User: What is the target, and where does the binder sit?

Reply: It is a GSKIP domain-containing protein from the fungus Coemansia, possibly just one domain of it. The site is mostly helical, with some strand and loop residues. All structures and binding changes here are a model's predictions, not experimental observations.

User: The binder is a nanobody, and both chains are numbered sequentially.

Target: MAGFTNGKDVEHEFALELQEHQYGIRSFTTPKVLRGQQHALQVESQLTLLDDVVVQVELDKRGYTMTSTSAAHLATYLNQPFEALTSLLLAISPEFQQAMHKNLQSKLAALARSQGEPSASDPSN

Starting design: QVQLQESGGGLVQAGGSLRLSCAASGSISRFIFMGWYRQAPGKQRELLASIFGNGNTHYADSVKDRFTISRDNAKNTVYLQINSLKPEDTAVYYCNSLLSVGERTLEDYWGQGTQVTVSS

A model of the two together, with the target as the first chain:
């Protein structure tokens, strides 16, 4: 990850990404620097996915990597870095794909309400 | 860097079909997500169909029986087949894609739109 200067910056970035994706994650632990990793900044978080699968995810200079999973069928994704949390979640969680689709629809509906909805009559009120 | 260009729109009679294309150009590391949207005059933009990197698709209920999204990985092109067209399908159709373009960067791109006009 270009631009990281210390473990607190990496923890903050991971936390912001988790918050941005929380609509499609059941829960996650607060990201923490891995102990003893002073030469390469590595931050981990445990995620519970919407289907209750539990995964360990690390963020480092290569991106986001799942390092353990409670679901045997996800083993093919272990230790494979993804450039963003979004791409990892889309690969390992079909429920996240559906949640993302629904979230995009909700954002369009919220935008329509903030701009006023058109009507057959004058939109002024 | 990345640009999306829709094509395949036009004037068609009710009951007809069109195939819309969304071609991505530029440096793309990996395909993540693509959505087809439409916006009719005076209406808000709506999401019609989505396709993800693993090939899974999702549809709005209003179109799921008539529209099909598909992708040609070799050409970085996503298609929307729109069948049994009705006058209420008249709109500008847009593609939007979430693409990997660098080490840790996903970027959100929109095309300029293609007009579909359905006459009765």
């Amino acid at each position: 990850m270009a631009g990281f200067t210390n473990g607190k910056d990496v923890e903050h970035e991971f936390a912001l990404e988790l918050q941005e994706h929380q609509y499609g994650i059941r829960s996650f632990t607060t990201p923490k620097v891995l102990r003893g990793q002073q030469h390469a900044l590595q931050v981990e978080s445990q995620l519970t996915l919407l289907d209750d699968v539990v995964v360990q995810v690390e963020l480092d200079k290569r991106g986001y990597t799942m390092t353990s999973t409670s679901a045997a069928h996800l083993a093919t994704y272990l230790n494979q870095p993804f450039e963003a949390l979004t791409s990892l979640l889309l690969a390992i969680s079909p429920e996240f794909q559906q949640a993302m689709h629904k979230n995009l629809q909700s954002k369009l509906a919220a935008l329509a309400r903030s701009q006023g909805e058109p009507s057959a009559s004058d939109p002024s009120n | 860097q990345v640009q999306l260009q829709e094509s395949g729109g036009g004037l068609v009679q009710a009951g007809g079909s069109l195939r819309l294309s969304c071609a991505a150009s530029g440096s793309i590391s990996r395909f993540i997500f693509m959505g087809w949207y439409r916006q009719a005059p005076g209406k808000q933009r709506e999401l019609l169909a989505s396709i993800f990197g693993n090939g899974n698709t999702h549809y709005a209920d209003s179109v799921k029986d008539r529209f099909t999204i598909s992708r040609d990985n070799a050409k970085n092109t996503v298609y929307l087949q729109i069948n049994s067209l009705k006058p209420e399908d008249t709109a500008v159709y847009y593609c939007n894609s979430l693409l990997s373009v660098g080490e840790r960067t996903l970027e959100d791109y929109w095309g300029q739109g293609t007009q579909v006009t359905v006459s009765s």

What does S50F+N54S, in CDR2, do?

Reply: It ranks worse than the start. Phenylalanine adds bulk and serine shortens a polar side chain, but neither design has a reliable pose, so contacts cannot explain the difference.

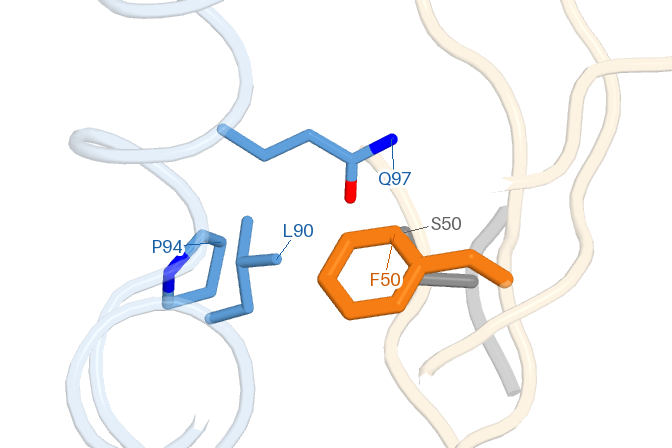
S50F near target Leu90, Pro94 and Gln97, with the old binder laid onto the new pose, the old side chain gray, the new one orange and target residues blue. Here and below, any dashes link polar atoms that lie close in one sampled model; some don't hold up in repeat predictions, and the text doesn't count them.

User: And R30L, in CDR1?

Reply: It is predicted to impair binding. A positive charge gives way to a hydrophobic side chain, and the binder's placement remains too uncertain to say why that hurts. The start stays the current lead.

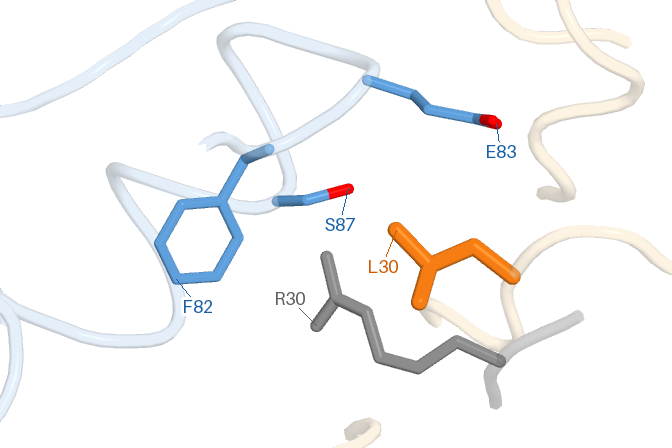
R30L with target Phe82, Glu83 and Ser87.

User: What about S100D+E103R, in CDR3?

Reply: This design ranks better and becomes the current lead. A credible pose emerges, in which the binder's Asp100 hydrogen-bonds to target Ser87 and its Arg103 makes a backbone hydrogen bond with target Glu83. Removing a negative charge near that glutamate may help, but neither substitution can be credited alone.

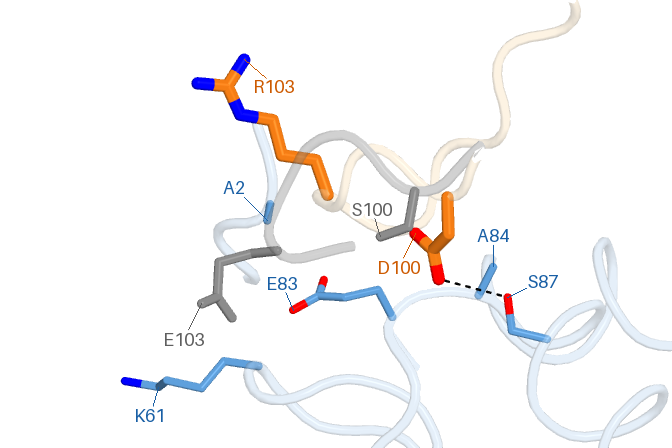
S100D+E103R with target Lys61, Glu83, Ala84 and Ser87.

User: How does H58L, in CDR2, fare on that background?

Reply: It is predicted to improve binding greatly and is carried forward. Histidine and leucine both lie against the target's helical Gln97, Gln98 and His101. Since the partners are unchanged, the gain probably comes from fit: leucine can cover the nonpolar parts of those side chains without burying polar ring nitrogens.

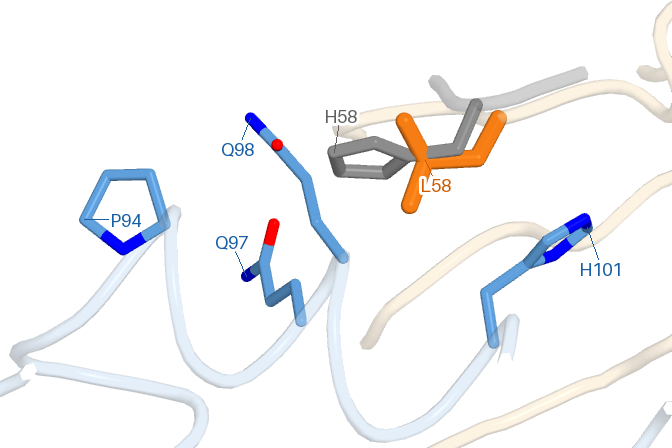
H58L with target Pro94, Gln97, Gln98 and His101.

User: What happens with F52L+L106W?

Reply: The pair is predicted to be strongly deleterious. In the current lead, CDR2's Phe52 rests on target Leu90 and Gln97, and CDR3's Leu106 on target Thr86. With the first shrunk and the second enlarged, no dependable pose remains. Lost packing, crowding or both could be responsible.

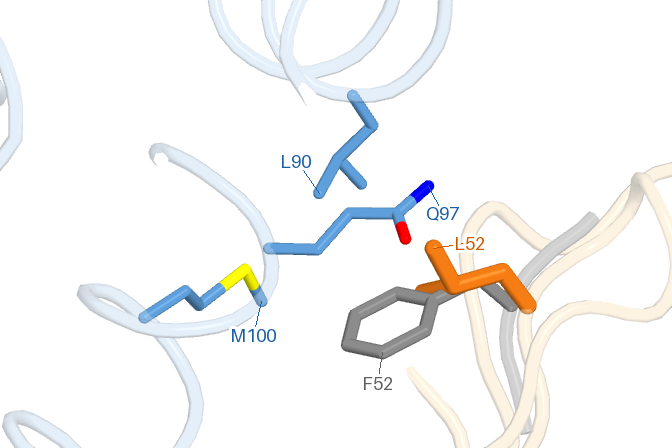
F52L with target Leu90, Gln97 and Met100, the variant laid onto the earlier design's pose.

User: And G102S+L106Y, both in CDR3?

Reply: It ranks far worse. Binder Gly102 only grazes target Glu83, and serine grazes Glu83 and Ala84. Tyr106 replaces leucine's packing on target Thr86 with hydrogen bonds to Thr86 and His21. However, the pose shifts, and the binder loses Ile32's contact with target Leu90 and Asn54's hydrogen bond to target Gln97. The new bonds seem not to repay those losses.

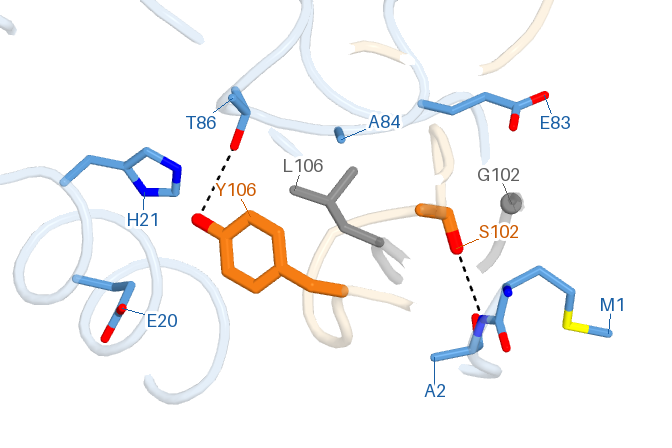
G102S+L106Y with target His21, Glu83, Ala84 and Thr86.

User: What does F33Y+L58H do?

Reply: It is predicted to impair binding severely. In the current lead, CDR1's Phe33 sits against target Met100 and Leu104, a hydrophobic patch that may not welcome a hydroxyl. The variant also gives up the favorable Leu58, and its pose becomes uncertain. Tyrosine's share of the damage cannot be separated out.

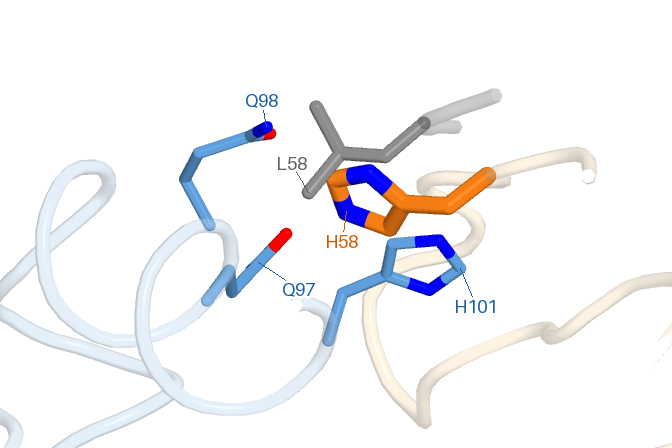
L58H with target Gln97, Gln98 and His101.

User: How about N54D+L99V?

Reply: This design is predicted to be beneficial and becomes the current lead. CDR2's Asp54 keeps asparagine's hydrogen bond to target Gln97, and a carboxylate may accept that bond more strongly. Binder position 99, in CDR3, has no persistent target contact as leucine or valine, though it might shape the loop. The binder's Arg104 also gains packing on target Phe4. Either substitution could account for the improvement.

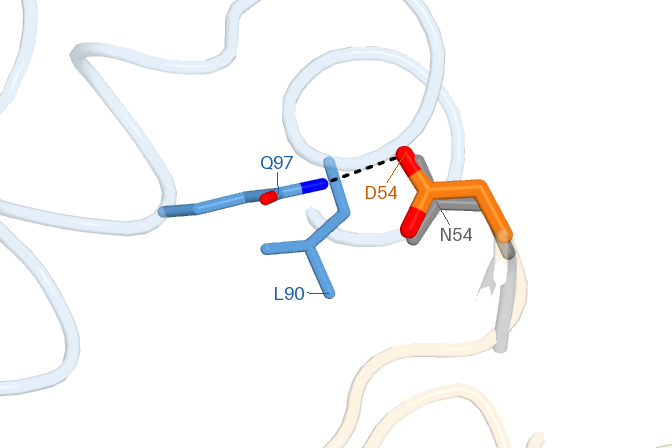
N54D with target Leu90 and Gln97.

User: What about L106F alone?

Reply: It ranks far worse. The binder's Leu106 nestles against target Ala84 and Thr86, whereas phenylalanine leaves no trustworthy pose. Tryptophan and tyrosine here also came with large predicted losses, and this isolated change suggests that the spot cannot comfortably hold an aromatic ring.

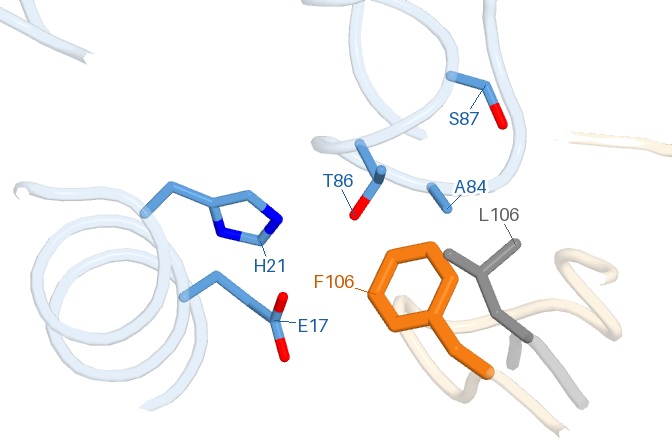
L106F with target His21, Ala84, Thr86 and Ser87, the variant laid onto the earlier design's pose.

User: And I32L, in CDR1?

Reply: It is predicted to be neutral, so the current lead stands. The binder's Ile32 contacts target Thr86, Ser87 and Leu90, while leucine keeps only the latter two. A hydrophobic side chain of the same size apparently serves about equally well despite its different branching.

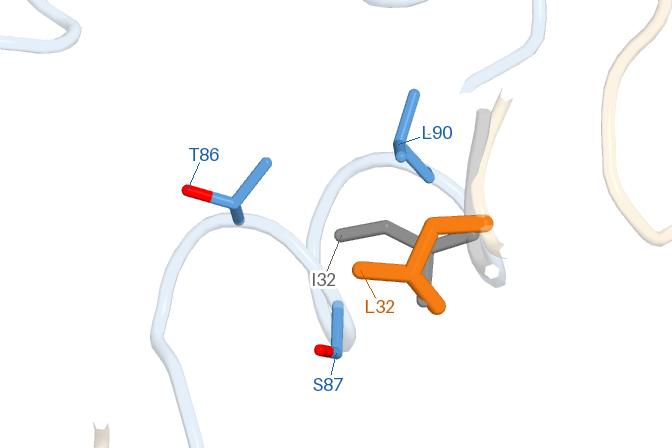
I32L with target Thr86, Ser87 and Leu90.

User: What if it is I32L+E107R?

Reply: That ranks about level with the current lead. Binder Leu32 now contacts only target Ser87, and CDR3 position 107 has no lasting target contact with either charge. The binder's Asp100 comes close to the like-charged target Glu83, and its Arg104 leaves target Phe4. These changes look unfavorable, so the contacts do not explain the unchanged ranking.

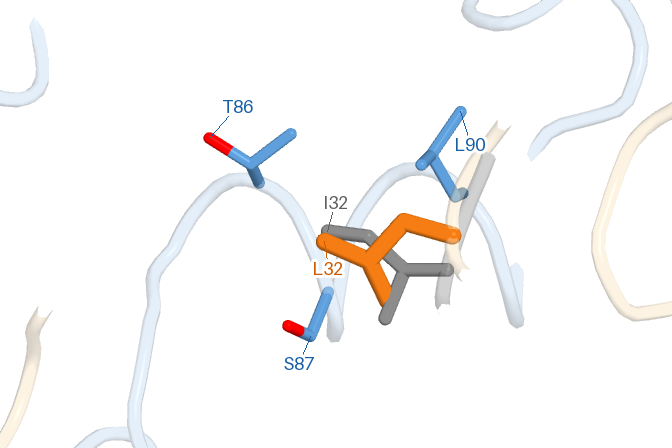
I32L with target Thr86, Ser87 and Leu90.

User: What does D100K do?

Reply: It is predicted to be strongly deleterious. In the current lead, the binder's Asp100 only brushes target Glu83, Ala84 and Ser87. Lysine presses against Glu83 and Ala84, but the backbone hydrogen bond between binder Arg103 and Glu83 disappears. Although a positive charge beside a glutamate looks attractive, the longer side chain may disturb how CDR3 sits.

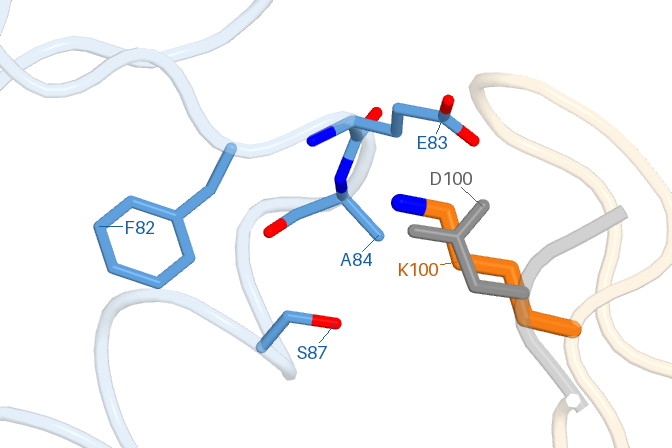
D100K with target Phe82, Glu83, Ala84 and Ser87.

User: How does I32L+L106V compare?

Reply: Predicted binding is essentially unchanged, and the pair is not kept. Binder Leu32 contacts only target Ser87, and the shorter Val106 scarcely reaches target Ala84 and Thr86. The binder's Leu98 gains packing on target Met100, which may compensate. Position 106 seems to tolerate a smaller aliphatic residue better than a ring.

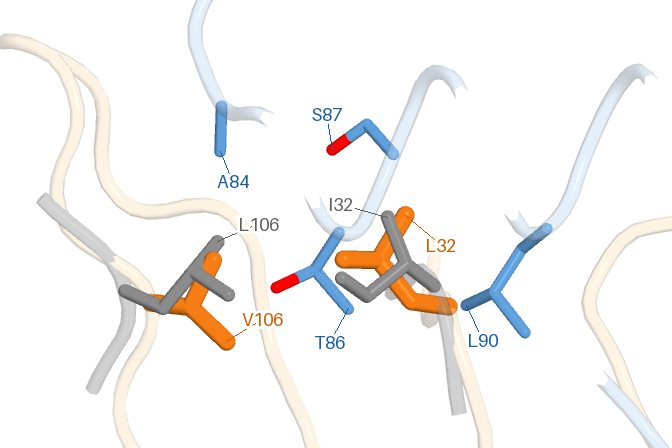
I32L+L106V with target Ala84, Thr86, Ser87 and Leu90.

User: And L58H+L106V?

Reply: This design ranks far worse. The current lead's Leu58 covers target Gln97, Gln98 and His101, and its Leu106 meets Ala84 and Thr86, but the variant cannot be placed with confidence. Val106 was tolerated alongside Leu32, while H58L alone brought a large predicted gain, so restoring histidine is the likelier cause.

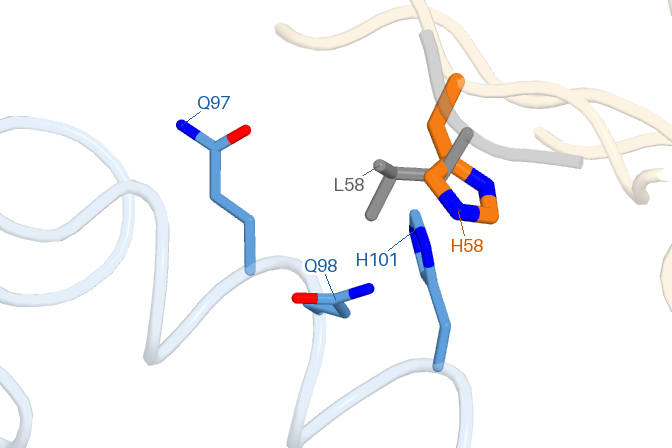
L58H with target Gln97, Gln98 and His101.

User: What about F33M+L106V?

Reply: It is predicted to impair binding. The binder's Phe33 spans target Met100 and Leu104, but methionine retains only Leu104, and Val106 again makes just glancing contact with target Ala84 and Thr86. Given valine's earlier tolerance, losing the broad aromatic ring probably matters more, though F33M is not isolated.

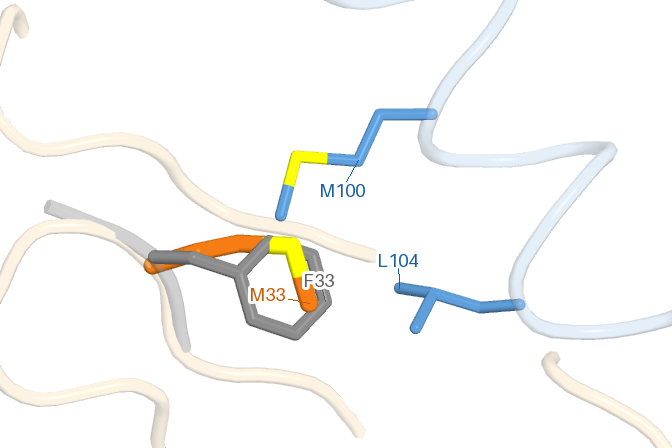
F33M with target Met100 and Leu104.

User: Which design is best overall?

Reply: The one carrying N54D+H58L+L99V+S100D+E103R. It ranks far better than the start, and its interface is predicted with moderate confidence.

Final design: QVQLQESGGGLVQAGGSLRLSCAASGSISRFIFMGWYRQAPGKQRELLASIFGDGNTLYADSVKDRFTISRDNAKNTVYLQINSLKPEDTAVYYCNSLVDVGRRTLEDYWGQGTQVTVSS

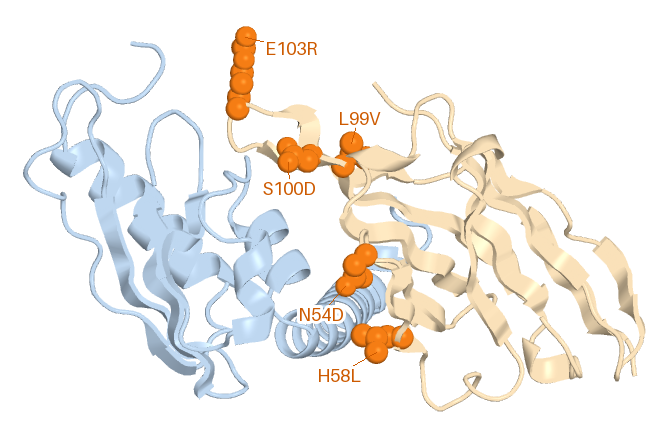
The whole final complex, with the target pale blue, the binder pale orange and the side chains that differ from the start as orange spheres.

User: What does this target want from a binder?

Reply: The predictions favor nonpolar packing along its helices, supported by hydrogen bonds. The clearest preference is for binder Leu58 against target Gln97, Gln98 and His101. The binder's Phe33 covers target Met100 and Leu104, and its Phe52 meets Leu90 and Gln97. Both rings seem worth keeping, though neither was changed alone. Binder position 32 accepts isoleucine or leucine near target Ser87.

On the polar side, binder Asp54 and Asn56 hydrogen-bond to target Gln97, and binder Ser50 to His101. In CDR3, Arg103 and Arg104 make backbone hydrogen bonds with target Glu83, while Arg104 also lies against target Phe4 and forms a salt bridge with Glu13. The framework contributes too, although it was never varied: Tyr37 meets target Leu108, Gln44 meets Ala109 and Ala112, and Leu47 meets His101, Leu104 and Gln105.

Beside target Ala84 and Thr86, the predictions favor a modest aliphatic side chain such as leucine at binder position 106. They argue against aromatic rings there, against lysine in place of the binder's Asp100, and against returning its position 58 to histidine.